Designing an antibody Fv against a HypC/HybG/HupF family chaperone

This site mixes hydrophobic side chains with acidic and basic ones across strands, loops and helices, so a binder has to cover nonpolar surface without leaving buried charges unpaired. The target is a HypC/HybG/HupF family hydrogenase formation chaperone from the TACK group. Nothing here is measured at the bench; every structure and outcome is a computed prediction.

Target sequence: MCWGVPGKVVKVEGYSAIVDFGGGSKREVLLVVDDVKEGDFVVVHAGAAIEKIGRDELEELMGYYVEMADDPETKERIKEVMKEWLER

Starting design: VH: QVQLQETGGGLVQPGGSMKISCVTSGFFHRFPGVSWVRQSPGKGLEWVAEIDFFLIMETTYYAPSVKGRFTVSRDDSQNMVYLQMNNLRAEDTGIYYCAQGGGGEYAFDYWGQGTTVTVSS VL: DIVLTQTPLTLPVSPGQRATISCRASQSLSDISSSSLNWYQQKPGQPPKLLVHAGSKLASGVPARFSGSGSGTDFTLTIHPVEPEDFATYYCQQSWYTPYTFGGGTKLEIK

Predicted complex (target, then binder):
Amino acid sequence: MCWGVPGKVVKVEGYSAIVDFGGGSKREVLLVVDDVKEGDFVVVHAGAAIEKIGRDELEELMGYYVEMADDPETKERIKEVMKEWLER
Amino acid sequence: QVQLQETGGGLVQPGGSMKISCVTSGFFHRFPGVSWVRQSPGKGLEWVAEIDFFLIMETTYYAPSVKGRFTVSRDDSQNMVYLQMNNLRAEDTGIYYCAQGGGGEYAFDYWGQGTTVTVSS
Amino acid sequence: DIVLTQTPLTLPVSPGQRATISCRASQSLSDISSSSLNWYQQKPGQPPKLLVHAGSKLASGVPARFSGSGSGTDFTLTIHPVEPEDFATYYCQQSWYTPYTFGGGTKLEIK
């Protein structure tokens, strides 16, 4: 079963948020977790933010995706996105 | 150096189909994604579609005006991005550019020269 | 969809003068750290060329006489001094979320 995909919350708008998935696009997702704020990291599954995660959990999850990637370009992109998110 | 070149435009009847291509050269990256942007005298510049990668998964996005009619795809082995356009309408007429952004800033740094699609009314 | 309204539609200026182009968004394009608003220049027969991204950051190789400013819903591209090669059409574009949208353009013309 695929893990949920991490994203960085750009803005919260009622029951939804605009989430940056690190690929040039932001998307609106439904919030099914409480107390989500701008700058938080969330795990998104099926168009919904299902979990709020901390910086250590983000690094672990992104590290797993680096290991799963088949090619050097994708690995480097994931590392670049993680660096940007953790450095702001 | 990234270079983008569109091909495949031409004249098509309303309701018809057409496939246009974006050939990249130089250092091809999956990231940032590649978008199709079209331009017409009546509507100016309009973002149409994007193909990108979200971590390890290929993702596609469409403007509402083309969703369900257009399909963007890529072939990394040939450094190609495609736009399949079905059920074409007069308002789809324009110059179609492929464009690729630089880094995580979501701006289009690299543009092709464009290919013209004309849907005759 | 986010609507971008540019003013003026046409801006006559003489070389050496200051040109100011406005872009107004139908909703905020800014978070705490940056704005998702870009500016492009386009000359006849050419694709658009990126000038400014993230509201105010100059793209590589763009002369310092170009500057972007503003936040929230109100953004400005300024050219000072205007040079002969700057006569072109200028577009703003939002990258806040899809569909990405462009302003209607401002044609900078020689006065």

Numbering is sequential along each chain. Binder residues carry a VH or VL label, and unlabelled residues are the target's. Each variant is built on the running best, initially the starting design.

VH I to S at position 56, with VH G to S at position 104, comes out behind in the prediction. VH I56 rests against Y65, M68 and A69, while VH G104 has no steady partner. The variant cannot be placed reliably, so lost hydrophobic packing is only a likely cause.

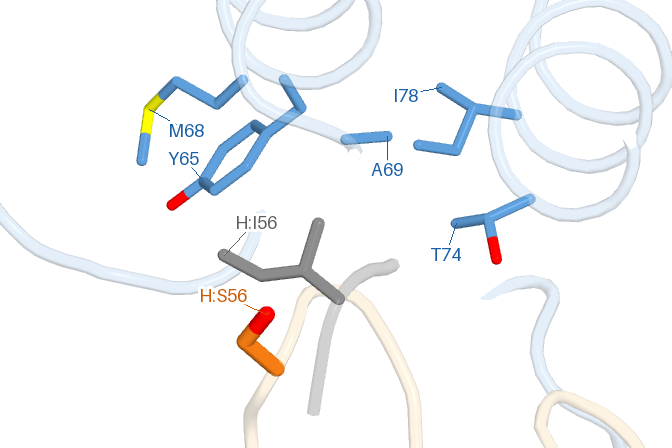
VH I to S at position 56, with the old side chain gray, the new one orange and target Y65, M68 and A69 blue. Throughout, dashed lines are the polar contacts of just the one model drawn; the text counts only contacts that most of the models share.

VH F to D at position 31 and VL D to I at position 31 give a poorer predicted binder. VH F31 lies on E73, T74 and R77, and VL D31 on V10. The new pose is uncertain, though an aspartate near E73 could be repelled.

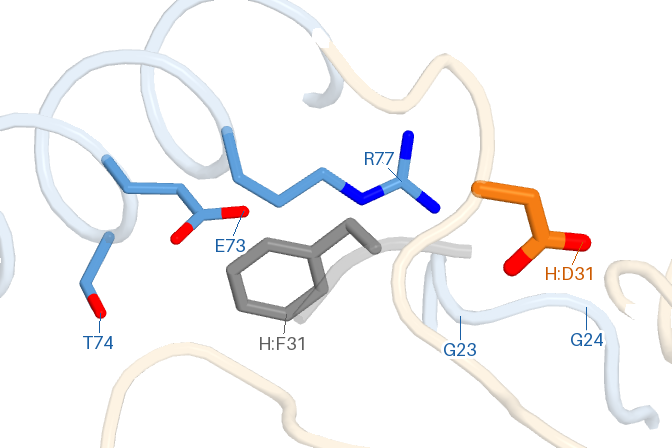
VH F to D at position 31, overlaid on the earlier pose, with E73, T74 and R77.

VL S to K at position 28, with VL T to I at position 98, is predicted to destabilize the complex. VL S28 grazes K11, and VL T98 hydrogen bonds to R27. No dependable pose emerges, but lysine would bring like charge toward K11, and isoleucine lacks threonine's hydroxyl.

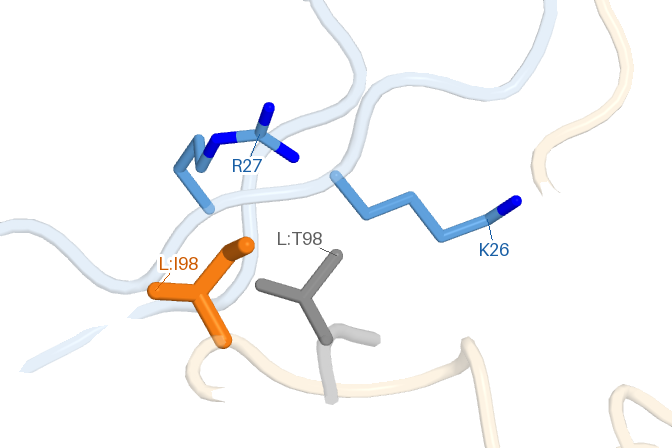
VL T to I at position 98, beside K26 and R27.

VH L to W at position 55 and VL D to G at position 31 come out behind in the prediction. VH L55 sits among P6, M62, Y65 and I78, where tryptophan may be too bulky, and glycine removes a side chain that touches V10. The variant's own contacts are unresolved.

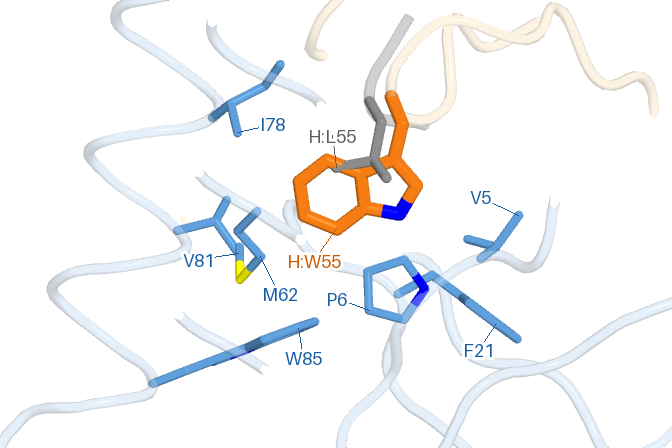
VH L to W at position 55, among P6, M62 and I78.

VH F to L at position 31, with VL T to N at position 98, makes a poorer predicted binder. The original residues meet the E73 to R77 stretch and R27, respectively. Even these mild substitutions may disturb the fit, but the pose is too uncertain to show how.

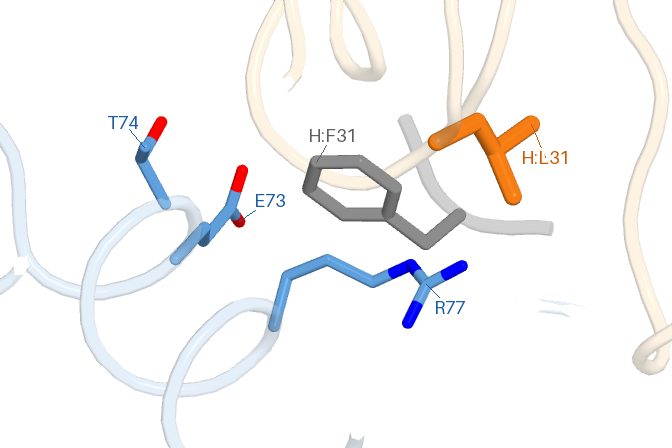
VH F to L at position 31, with E73, T74 and R77.

VL S to D at position 33 and VL W to L at position 96 come out far ahead in the prediction. In CDR-L1, where serine has no steady contact, VL D33 forms a salt bridge with K8, despite nearby D20. In CDR-L3, VL W96 packs against V10, whereas VL L96 meets I18. Elsewhere, VL I32 gains a backbone-to-backbone hydrogen bond with V10, VL S28 a backbone hydrogen bond to K11, and VL D31 a salt bridge with K26, while VH F54 leaves V5. The smaller leucine may let CDR-L1 settle along the target strand, but neither substitution is isolated. Both are carried into the running best.

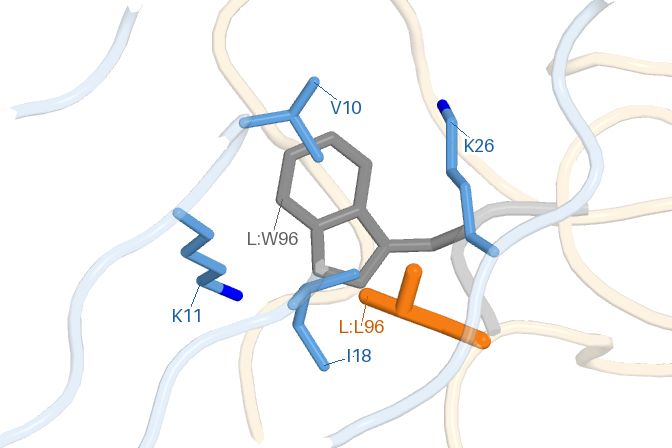
VL W to L at position 96, with V10, K11, I18 and K26.

VH G to Y at position 104, with VL D to I at position 33, is predicted to destabilize the complex greatly. The glycine skims G24, and the tyrosine only brushes G23 and E84. VL I33 trades the K8 salt bridge for packing against V10 and K26, probably a poor exchange on this charged surface.

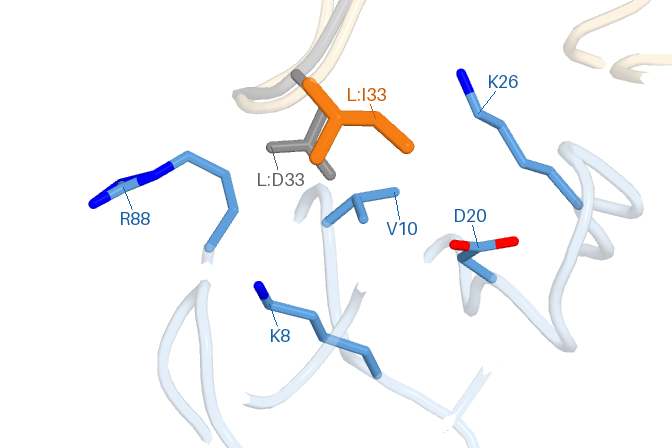
VL D to I at position 33, near K8, V10 and K26.

VH H to N at position 29 and VL D to V at position 33 yield a poorer predicted binder. VH H29 hydrogen bonds to E73, but asparagine finds no steady partner. VL V33 touches V10 instead of pairing with K8. Either polar loss could be responsible.

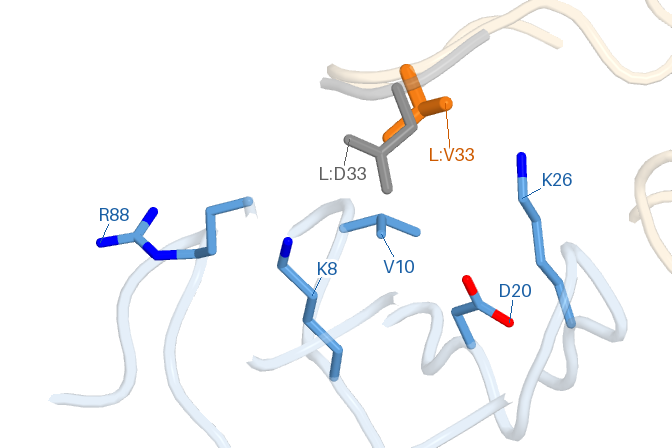
VL D to V at position 33, near K8, V10 and D20.

VL L to I at position 29, with VL L to Y at position 96, falls far behind in the prediction. Neither residue at VL position 29 steadily contacts the target. VL Y96 meets K26 in place of I18. VH Y106 gains a hydrogen bond to S25, but VL S28 and VL S30 lose theirs to K11, as does VH Y61 to R27. Either substitution might displace CDR-L1.

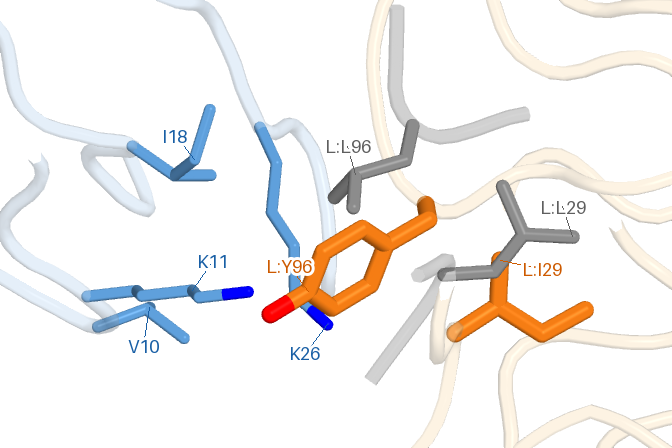
VL L to Y at position 96 and VL L to I at position 29, with K11, I18 and K26.

VH H to R at position 29 and VL S to R at position 30 make a much poorer predicted binder. VH R29 leaves E73 for a salt bridge with D71, and VL R30 keeps the K11 backbone bond while pairing with E38. However, VH R30 loses D71, VH L55 loses V5, and VH Y61 loses its R27 hydrogen bond. The adjacent VH arginines may compete for one acid.

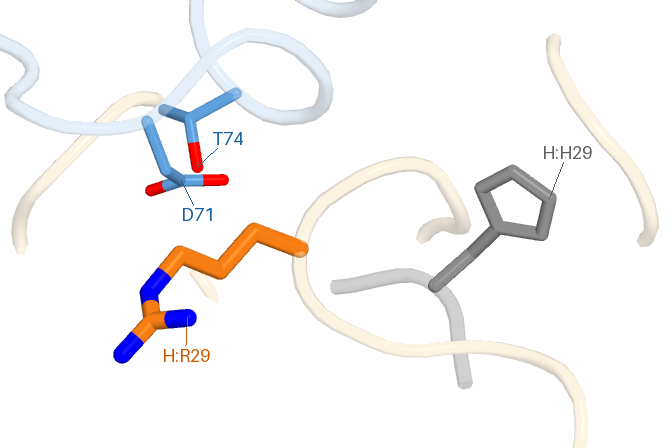
VH H to R at position 29, near D71 and T74, with the old binder overlaid on the new pose.

VH L to R at position 55, with VL L to I at position 96, is predicted to destabilize the complex severely. The VH leucine contacts V5, P6, M62, Y65 and I78, and the VL leucine contacts I18. Burying a charge in the former patch is a plausible cause, though no reliable pose supports it.

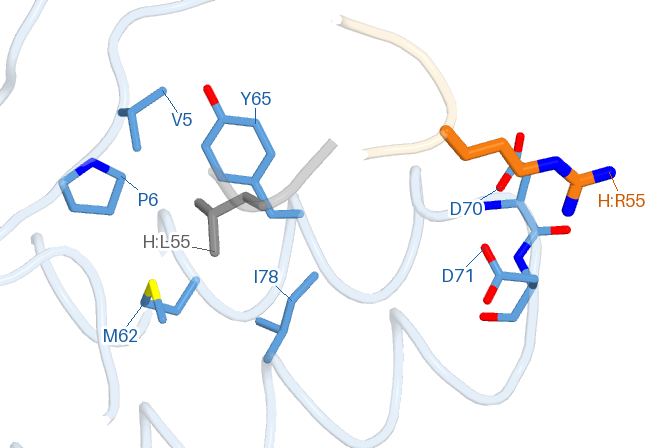
VH L to R at position 55, overlaid on the earlier pose, with M62, Y65 and I78.

VH F to I at position 54 and VL L to F at position 96 come out behind in the prediction. VH I54 keeps F21 and exchanges R27 for V5. VL F96 moves from I18 to V10 and K11. VL S30 loses its K11 bond, VL D31 its K26 salt bridge, and VH H29 its packing against E73. As with tryptophan and tyrosine, a ring at VL position 96 may crowd CDR-L1.

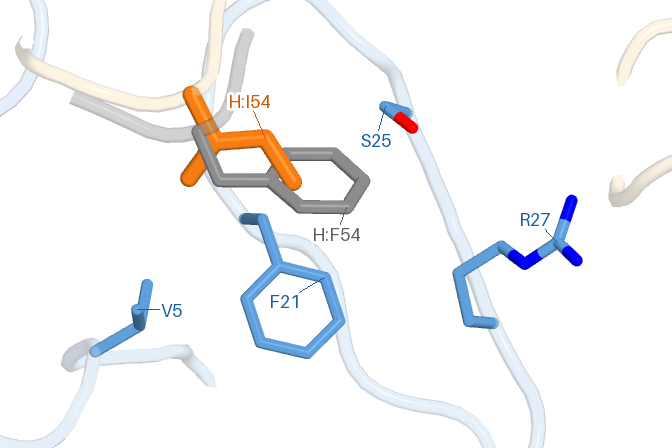
VH F to I at position 54, with V5, F21 and R27.

VH F to Y at position 28, with VL Q to K at position 27, comes out about level in the prediction. Glancing contacts become packing against E73 and a salt bridge with E13, respectively, while VH H29 stops packing against E73. Gains and losses may cancel, and neither substitution is kept.

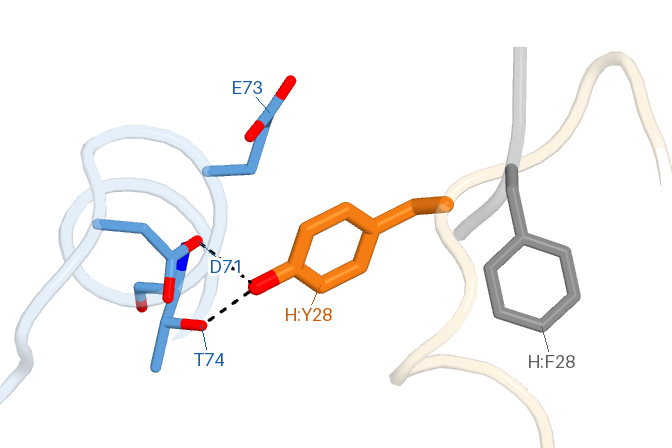
VH F to Y at position 28, with D71, E73 and T74.

VL I to R at position 32 and VL Y to Q at position 100 give a far poorer predicted binder. VL I32 bonds to the V10 backbone and lies against V10 and E38, whereas arginine makes only a backbone hydrogen bond to E38. Glutamine drops tyrosine's hydrogen bond to R27. New bonds from VL S36 to K26 and VL T98 to R27 apparently cannot offset these losses and others at V5, K11 and R27.

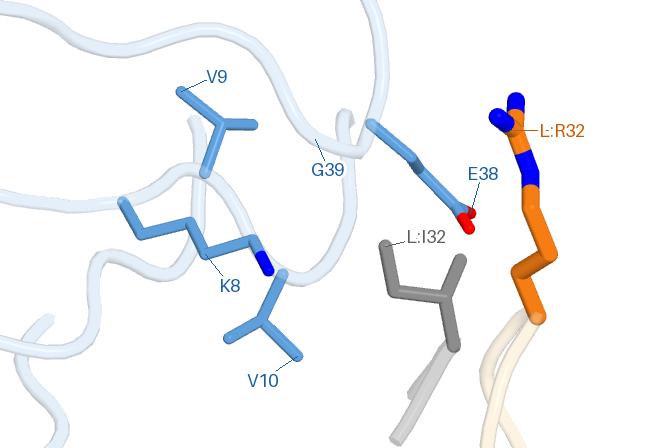
VL I to R at position 32, with V10 and E38.

VH Y to V at position 106, with VL D to N at position 33, leaves predicted binding essentially unchanged. Valine only skims G23, G24 and S25, which tyrosine covers, and asparagine gives up K8 for faint contact with V10 and K26. VH E105 gains packing against K26, perhaps compensating. The K8 salt bridge therefore seems dispensable here, though the running best stands.

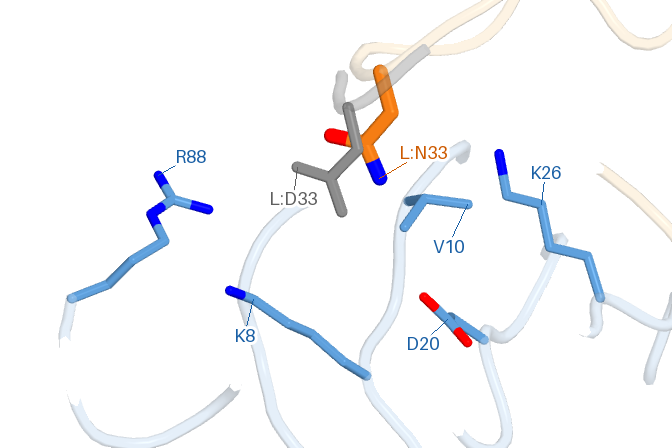
VL D to N at position 33, near K8, V10 and K26.

VH F to L at position 27 and VL D to S at position 33 are predicted to destabilize the complex. The VH position goes from no steady contact to brushing E73. VL S33 hydrogen bonds to K26 instead of pairing with K8, and VH F54 regains V5. These contacts do not explain why this variant trails when the one with VL N33 ties.

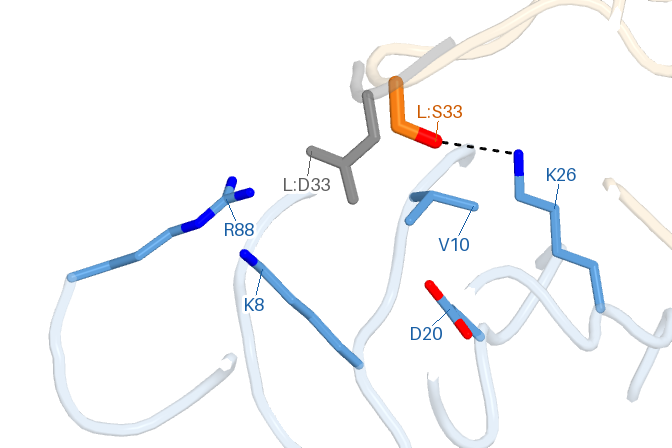
VL D to S at position 33, near K8, D20 and K26.

VH F to T at position 31, with VH E to W at position 105, comes out behind in the prediction. Phenylalanine covers T74 and R77, but threonine scarcely reaches R77. Tryptophan lies against R77 at the expense of glutamate's K26 salt bridge. VH F54 also loses R27, and a new VL S36 bond to K26 seems insufficient compensation.

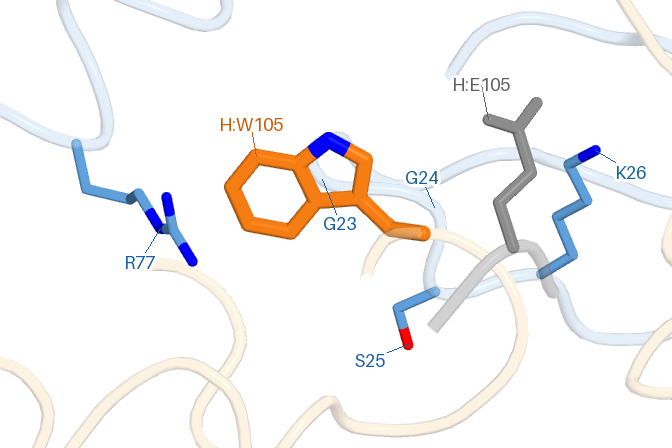
VH E to W at position 105, with K26 and R77.

VH R to K at position 30 and VH F to I at position 54 make a better predicted binder. Arginine pairs with D70 and D71; lysine keeps D71, hydrogen bonds to T74, and adds packing and a backbone hydrogen bond at E73. VH I54 again keeps F21 and exchanges R27 for V5, while VH E105 gains a backbone bond with G23. The earlier setback with VH I54 may thus reflect its partner, VL F96, although isoleucine's own effect is never isolated. Both substitutions are kept.

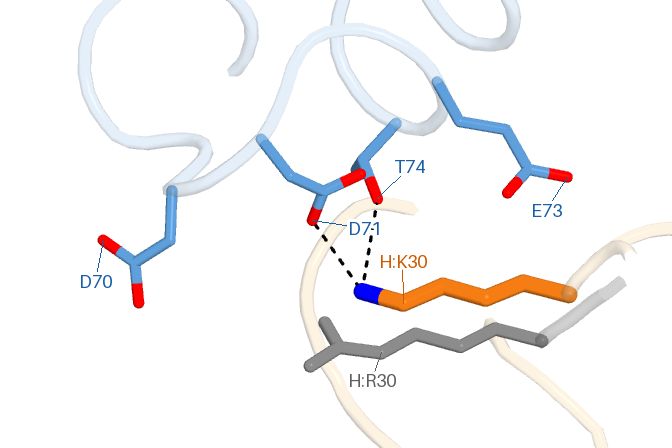
VH R to K at position 30, with D70, D71, E73 and T74.

The overall best carries VH K30, VH I54, VL D33 and VL L96. It comes out far ahead of the start in the prediction, with a confidently modelled interface.

Final design: VH: QVQLQETGGGLVQPGGSMKISCVTSGFFHKFPGVSWVRQSPGKGLEWVAEIDFILIMETTYYAPSVKGRFTVSRDDSQNMVYLQMNNLRAEDTGIYYCAQGGGGEYAFDYWGQGTTVTVSS VL: DIVLTQTPLTLPVSPGQRATISCRASQSLSDIDSSSLNWYQQKPGQPPKLLVHAGSKLASGVPARFSGSGSGTDFTLTIHPVEPEDFATYYCQQSLYTPYTFGGGTKLEIK

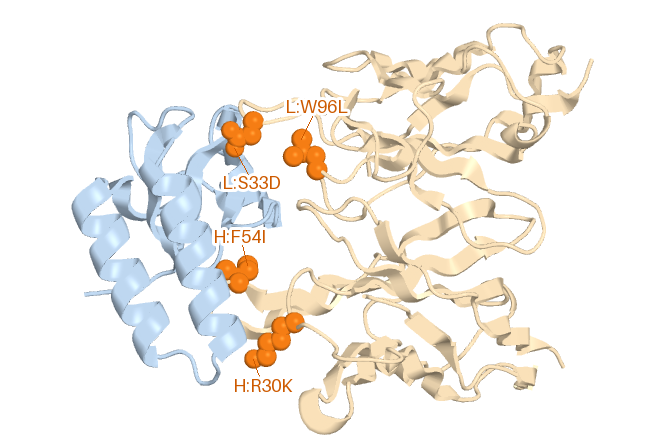
The final complex, with the target pale blue, the binder pale orange and side chains that differ from the start as orange spheres.

Because substitutions come in pairs, preferences at single positions remain inferences. The predictions favor aliphatic side chains at VH positions 54 to 56, against V5, F21, M62, Y65, M68 and I78. Beside these, they favor VH H29, VH K30 and VH F31 for hydrogen bonding, charge pairing and packing between D71 and R77. On the strands, they favor VL I32 along V10, VL D31 near K26, aspartate or possibly asparagine at VL position 33, and leucine at VL position 96. R27 is met by the acid VH E50 and by hydroxyl-bearing VH Y61, VL T98 and VL Y100.

The predictions disfavor aromatic rings at VL position 96, hydrophobic residues at VL position 33, bulk or charge at VH position 55, and smaller side chains at VH position 31. Extra salt bridges at the rim bring no predicted gain where they come at the cost of existing contacts.